Designing a minibinder for a Thiohalomonas denitrificans Hsp20 protein

How can a small helical protein grip a surface that mixes charged, polar and greasy side chains across helices, strands and loops? Covering nonpolar groups pays, but any polar group stripped of water needs a new partner. That is the problem posed by this Hsp20/alpha crystallin family protein from Thiohalomonas denitrificans.

Target sequence, possibly one domain of the protein: MARHKEQFWLTRRMRVSAERRIQPLRWRPPTDIYRTGYGWMVKFELAGVEEEAVQVLLQGHWLRLSGSRVDLECSKGAEPHTLEITYSHFERTVELPIEAEGARLETEYRCGMFLVHIIEEGTTS

Starting binder, 92 residues: HKKLTQEEVMDLIADKALKMTDYFEKAMETEDKKEKKEALEKALEVGKELKELLDLFKNMKPEKEEDRDNADNLMFDALIMMKIIKEELKNQ

The predicted pose of the binder on its target:
């Protein structure tokens, strides 16, 4: 059941990409990649995103981060004047310099930064 | 022969992505074991060709950020699909 839904979503995504219909990624978080002693650390700028809403996937040497940032409406009756902050769906796929298959992932979120630690096999902190 | 342009490579990528997806869907919809295996094998073969084209496209260093992002997303999805195909072939 869940596998069937994933396969449907995957085929839809591939058809959209193949037809060169660009689904606007309304928000593309800035991303830094670091080489570390245990492997890699990838840092995403994700202020205002709930940690639990972030999905992280690793495939080969590709890391995908996805989720959404919901607009916080703080004032009843407020009218927009100047809007620059981007909300809604984000998705960022980054290529790592080397293959990380078999690596263990650990995440942390603090100060608006989402960190993915990619821990290579045979390394310990 | 003339070298392929970035646009021509993008067209080839689109064609292979659609073909890969068509074979994959056929495999998931058929109950005949032989037809399913054949469709999975064809999907995997096309998937390898698609991966090579995506690598070629990235080496051509497309200037538009959007094109680079689309290529990365498609590569990721193709790799996931190839993983599913390989798992299904093991179950045959």
């Amino acid at each position: 059941m869940a596998r069937h839904k994933e396969q449907f979503w995957l085929t839809r995504r591939m058809r959209v990409s193949a037809e060169r219909r660009i689904q606007p990624l309304r928000w593309r978080p800035p991303t830094d990649i670091y080489r570390t002693g245990y492997g890699w650390m990838v840092k995403f700028e994700l202020a205002g995103v709930e940690e639990e809403a972030v999905q992280v996937l690793l495939q080969g040497h590709w890391l995908r981060l996805s989720g959404s940032r919901v607009d916080l409406e703080c004032s009843k009756g407020a009218e927009p004047h100047t809007l620059e902050i981007t909300y809604s769906h984000f998705e960022r796929t980054v290529e790592l310099p080397i293959e990380a298959e078999g690596a263990r992932l650990e995440t942390e979120y603090r100060c608006g930064m989402f960190l993915v630690h990619i821990i290579e096999e045979g390394t310990t902190s | 022969h003339k070298k392929l342009t970035q646009e021509e490579v993008m067209d080839l990528i689109a064609d292979k992505a659609l073909k890969m997806t068509d074979y994959f869907e056929k495999a998931m919809e058929t109950e005949d074991k032989k037809e399913k295996k054949e469709a999975l094998e064809k999907a995997l073969e096309v998937g390898k060709e698609l991966k090579e084209l995506l690598d070629l496209f990235k080496n051509m260093k497309p200037e538009k950020e959007e094109d680079r992002d689309n290529a990365d997303n498609l590569m990721f999805d193709a790799l996931i699909m190839m993983k599913i195909i390989k798992e299904e072939l093991k179950n045959q």

All structures and binding changes here are predicted, not measured. Each variant is built on and compared with the parent sequence, meaning the best design so far. Changes are always in the binder.

1. Problem: I84L: keep or toss, binding-wise? Solution: Either; predicted binding is about the same, so the parent sequence stays. This swaps isomers in binder helix 3, and neither version settles convincingly on the target.

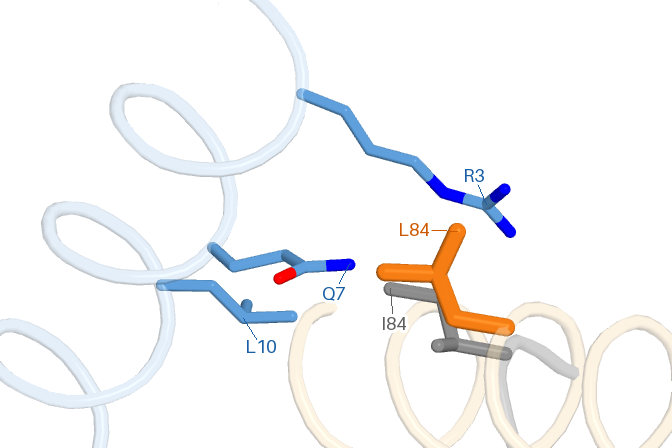
I84L near target Arg3, Gln7 and Leu10, with the old side chain gray, the new one orange and target residues blue. Throughout, dashed lines are the polar contacts of just the one model drawn; the text counts only contacts that most of the models share.

2. Problem: Is the interaction likely to be reinforced by K83R? Solution: No, likely left as is, and the change is dropped. This helix 3 position stays positive, and the binder's placement stays uncertain.

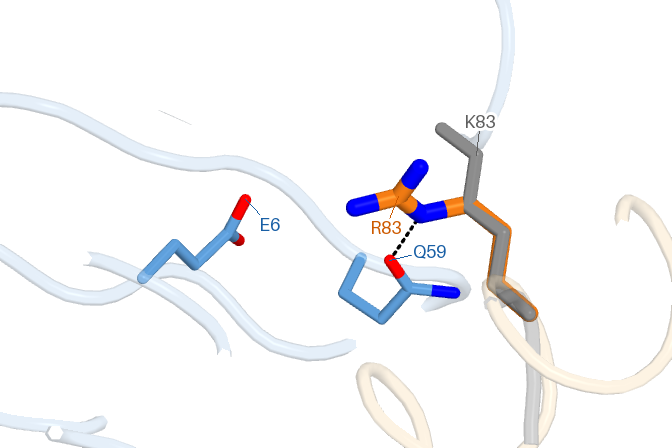
K83R near target Glu6 and Gln59.

3. Problem: How would binding shift if the binder took on E87D? Solution: It would probably not shift, so Glu87 remains. Shortening this helix 3 acid leaves the complex unresolved.

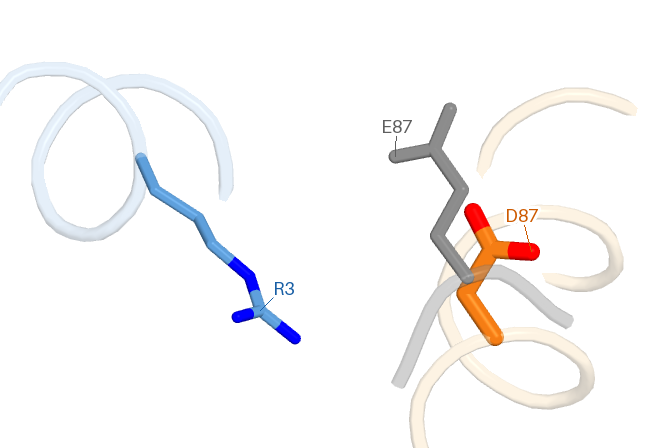
E87D near target Arg3.

4. Problem: Gain, loss or no change from D69Y+D77Q? Solution: A predicted loss, and both are discarded. Helix 3 gives up two negative charges, but without a dependable structure before or after, contacts cannot explain the result.

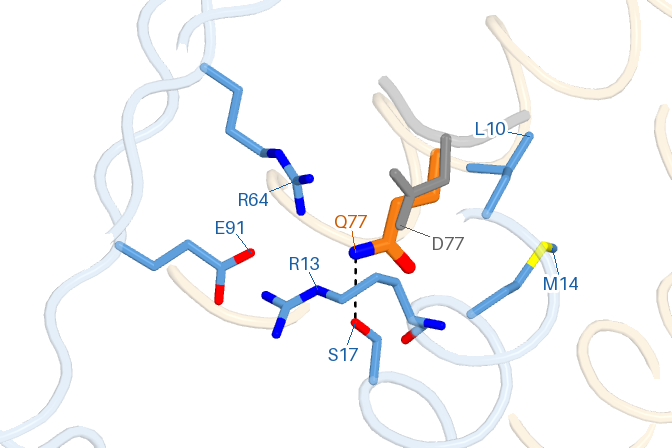
D77Q near target Arg13, Met14, Arg64 and Glu91.

5. Problem: M81E: keep or toss? Solution: Either; modelled binding is essentially unaffected, and Met81 stays. An acid replaces a greasy helix 3 side chain, with no trustworthy interface on which to judge it.

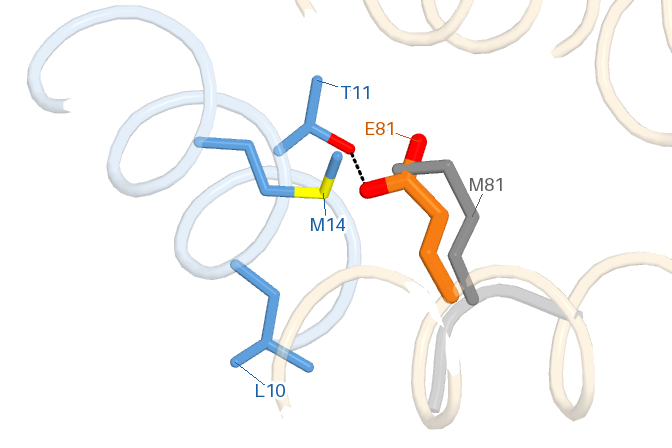
M81E near target Leu10, Thr11 and Met14.

6. Problem: Is L79F likely to reinforce the interaction? Solution: No, likely left as is, so Leu79 remains. An aromatic ring here in helix 3 still gives no reliable docking.

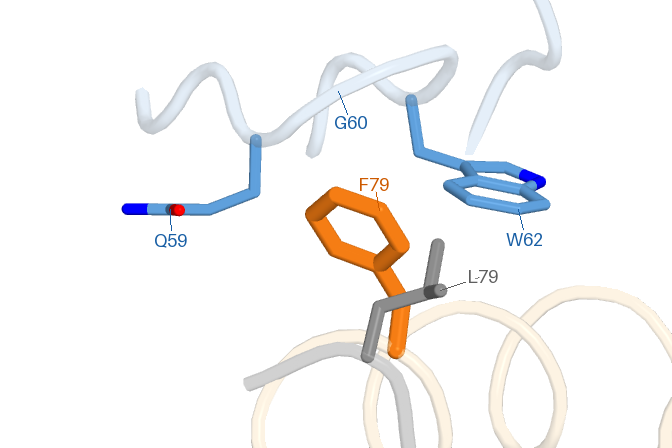
L79F near target Gln59, Gly60 and Trp62.

7. Problem: How would binding shift with N73S? Solution: It would probably strengthen, and this variant becomes the parent sequence. A credible complex now appears. Ser73, in helix 3, hydrogen bonds to target Arg13, Arg64 and Glu91, with a backbone hydrogen bond to Arg64 as well. A small hydroxyl side chain may fit this charged cluster where the larger amide cannot.

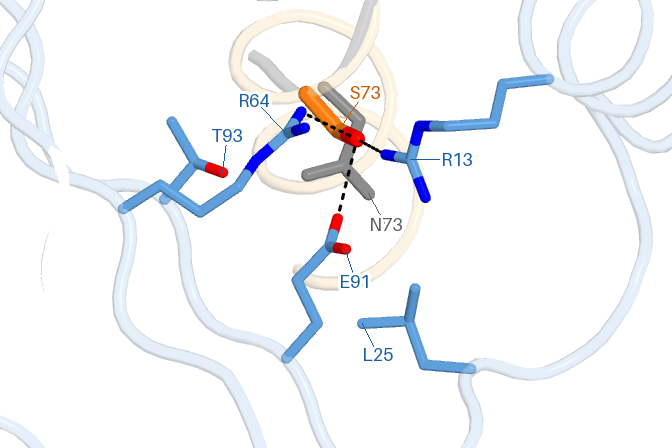
N73S near target Arg13, Arg64 and Glu91.

8. Problem: Gain, loss or no change from S73N+M75F? Solution: A large predicted loss; both are discarded. The defined complex disappears, and with it Ser73's hydrogen bonds and neighboring Met75's contact with target Trp62. Restoring Asn73 could be enough to explain this, so Phe75 cannot be judged separately.

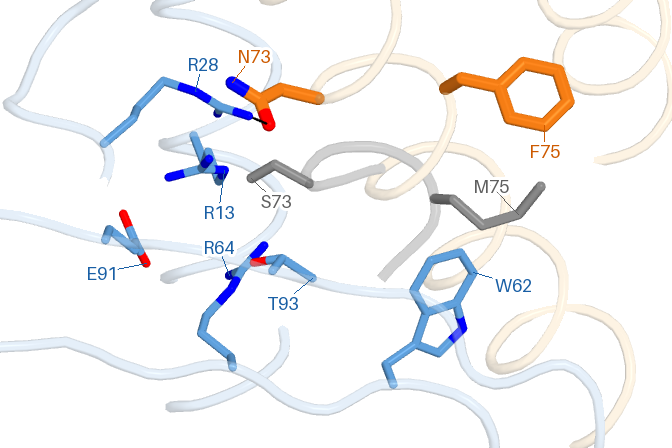
S73N+M75F near target Arg13, Trp62, Arg64 and Glu91.

9. Problem: E65Q: keep or toss? Solution: Keep; predicted binding improves. In helix 3, Glu65 forms a salt bridge with target Arg28, whereas Gln65 hydrogen bonds to it and still lies against it. A neutral partner seems sufficient, though the contacts do not show why it does better.

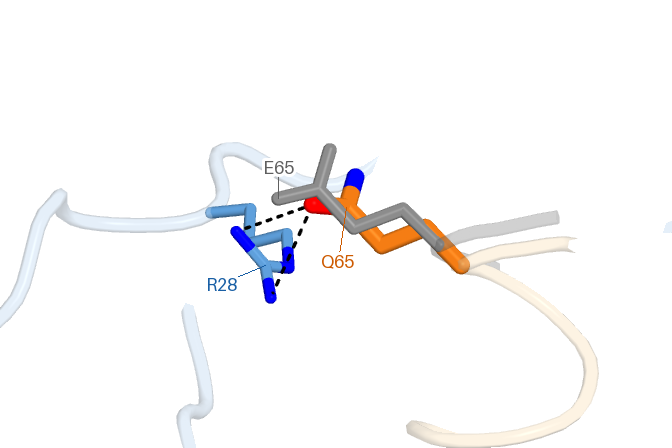
E65Q beside target Arg28.

10. Problem: Is S73H likely to reinforce the interaction? Solution: No, likely undermined, so Ser73 stays. His73 retains the backbone bond to target Arg64, rests against Glu91, Arg92 and Thr93, and hydrogen bonds to Thr93, but loses serine's side-chain network. Elsewhere, binder Glu88 pairs with target Arg3, and binder Ile80 leaves target Gln59. The added surface apparently cannot replace well-placed hydrogen bonds.

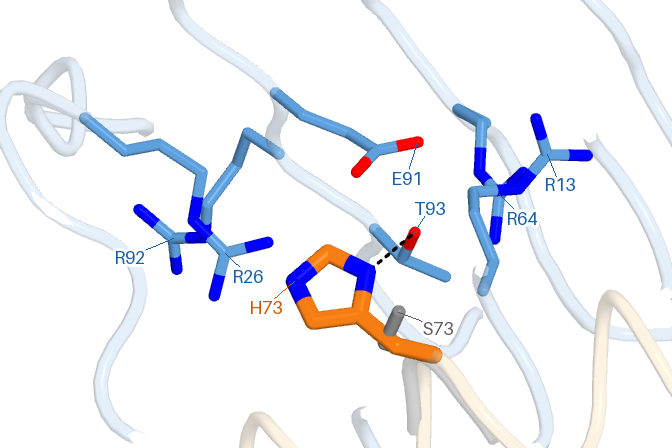
S73H near target Arg13, Arg64, Glu91, Arg92 and Thr93.

11. Problem: How would binding shift with F24Y? Solution: It would likely weaken, so Phe24 stays. Either ring in helix 1 lies against target Gln7 and Thr11, and tyrosine adds a hydrogen bond to Gln7. Binder Thr21 reaches target Met14, while binder Asp72 loses its hydrogen bond to target Trp62. The hydroxyl may not repay the cost of shedding water.

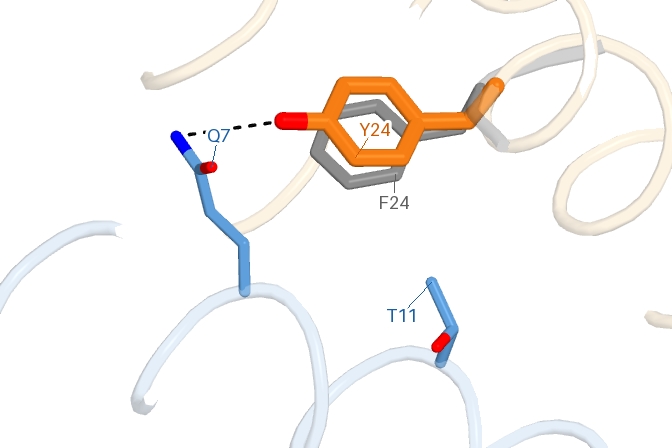
F24Y near target Gln7 and Thr11.

12. Problem: Gain, loss or no change from K58R? Solution: A predicted gain, carried forward. Both side chains form a salt bridge from helix 2 to target Glu95. Binder Asp72 no longer sits close to that like charge, which may help, although it loses its hydrogen bond to target Trp62. Binder Met10 also leaves target Arg20.

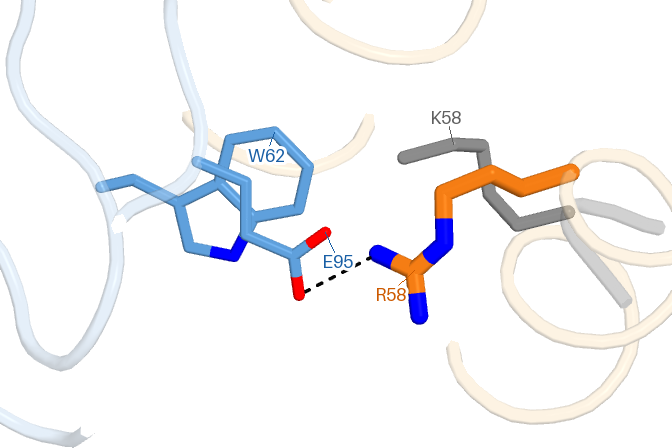
K58R near target Trp62 and Glu95.

13. Problem: E25A+I80V: keep or toss? Solution: Toss; predicted binding worsens. Glu25, in helix 1, touches target Thr11 and forms a salt bridge with Arg15, which Ala25 only grazes. Val80 preserves isoleucine's contacts with target Leu10 and Gln59. Binder Phe24 and Met81 also lose target Thr11, despite new contacts from binder Thr21 and Leu79. The missing salt bridge is a plausible cause, but is not tested alone.

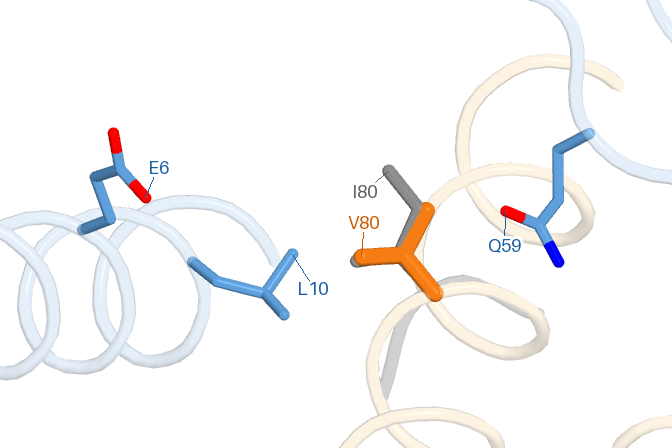
I80V near target Leu10 and Gln59.

14. Problem: Is I80T+K83D likely to reinforce the interaction? Solution: Yes, likely reinforced, and both join the parent sequence. Thr80 still touches target Leu10 but turns isoleucine's simple contact with Gln59 into a hydrogen bond. Asp83 bonds to Gln59 too, where lysine hardly reached. Binder Leu79 and Met10 gain contacts with target Gln59 and Arg20, respectively. The pair may work by satisfying Gln59's amide.

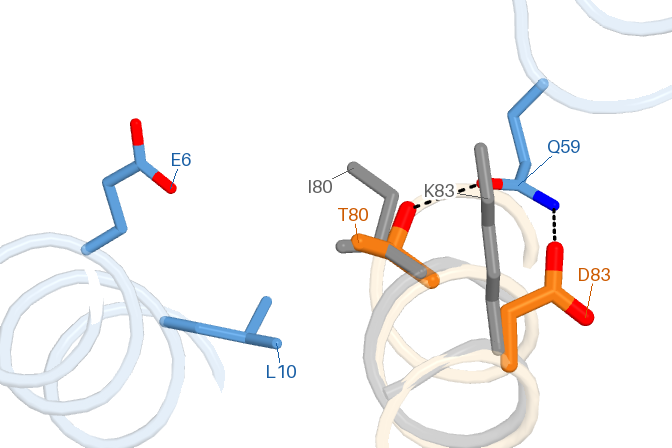
I80T+K83D near target Leu10 and Gln59.

15. Problem: How would binding shift with E66S+N70G? Solution: It would probably strengthen, and both are kept. Neither old helix 3 residue holds a lasting contact. Ser66 hydrogen bonds to target Gln23 and meets Pro24, while Gly70 brushes Ile22 and Pro24. Binder Glu7 and Asp11 switch from target Arg20 to Arg21, and binder Met10 from Arg20 to Ile22. Together, the smaller residues may let this target loop draw closer.

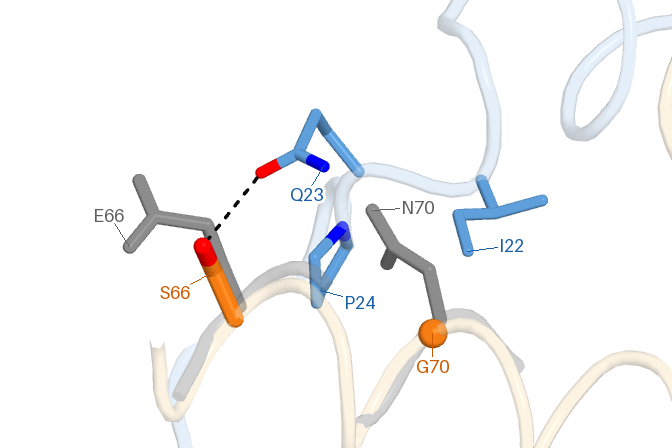
E66S+N70G near target Ile22, Gln23 and Pro24.

16. Problem: Gain, loss or no change from S66A+S73W? Solution: A large predicted loss; neither is kept. Ala66 still meets target Pro24 but cannot hydrogen bond to Gln23. Trp73 touches target Glu91 and retains only the backbone bond to Arg64 from serine's network. Binder Glu7 also loses its backbone bond to target Arg21. Both missing hydroxyls could contribute.

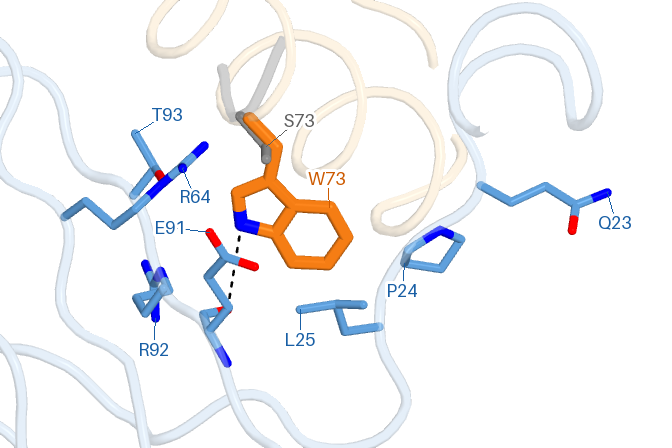
S66A+S73W, focusing on S73W, with target Gln23, Pro24, Arg64 and Glu91.

17. Problem: E25Q+R58F: keep or toss? Solution: Toss; predicted binding worsens sharply, and the binder's position becomes uncertain. In the parent sequence, Glu25 hydrogen bonds to target Thr11 and pairs with Arg15, while Arg58 lies against target Trp62 and pairs with Glu95. Removing both charges forfeits two salt bridges, a likely cause, though their shares are unknown.

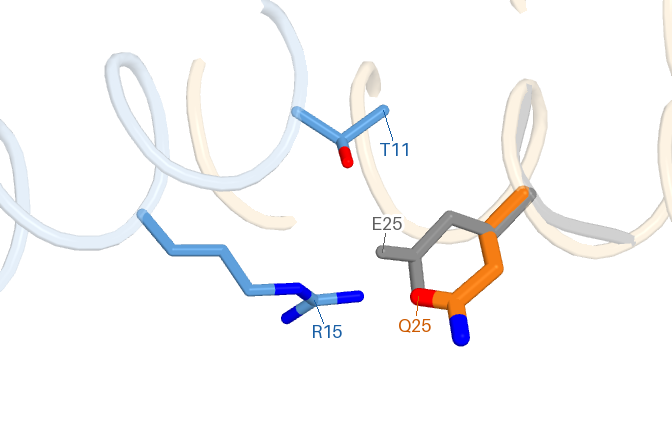
E25Q near target Thr11 and Arg15, with the variant laid onto the earlier design's pose.

The best design is variant 15, carrying K58R+E65Q+E66S+N70G+N73S+I80T+K83D. Its predicted binding is far better than the starting binder's, and its interface is modelled with confidence.

Final sequence: HKKLTQEEVMDLIADKALKMTDYFEKAMETEDKKEKKEALEKALEVGKELKELLDLFRNMKPEKQSDRDGADSLMFDALTMMDIIKEELKNQ

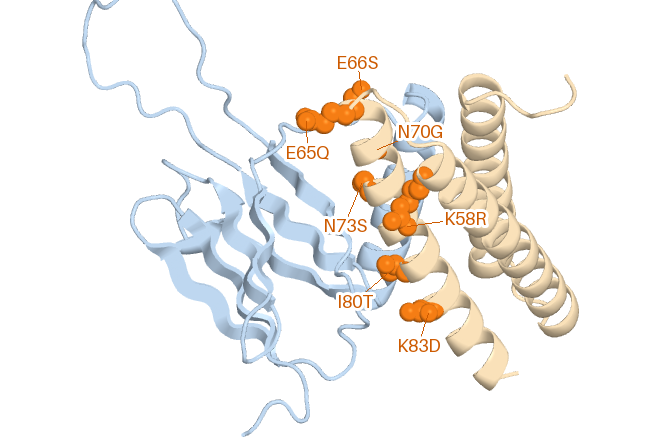
The final complex, target pale blue and binder pale orange, with side chains that differ from the start as orange spheres.

What does this target want? The predictions most clearly favor a small hydroxyl at binder position 73, facing target Arg13, Arg64 and Glu91. Beside it, binder Asp77 pairs with both arginines. Nonpolar support comes from binder Phe76 on the target strands around Trp62, Met81 against target Leu10, Thr11 and Met14, and Phe24 against target Gln7 and Thr11. Of these supporting residues, only Phe24 is tested alone in a well-defined complex.

Around that center, the predictions favor an acid at binder position 25 for target Arg15, arginine at 58 for target Glu95, and glutamine at 65 for target Arg28. They also favor two pairs: binder Thr80 with Asp83 to hydrogen bond to target Gln59, and binder Ser66 with Gly70 beside the target loop from Ile22 to Pro24. They argue against larger side chains at binder position 73, tyrosine at 24, and removing the charges at 25 and 58 together.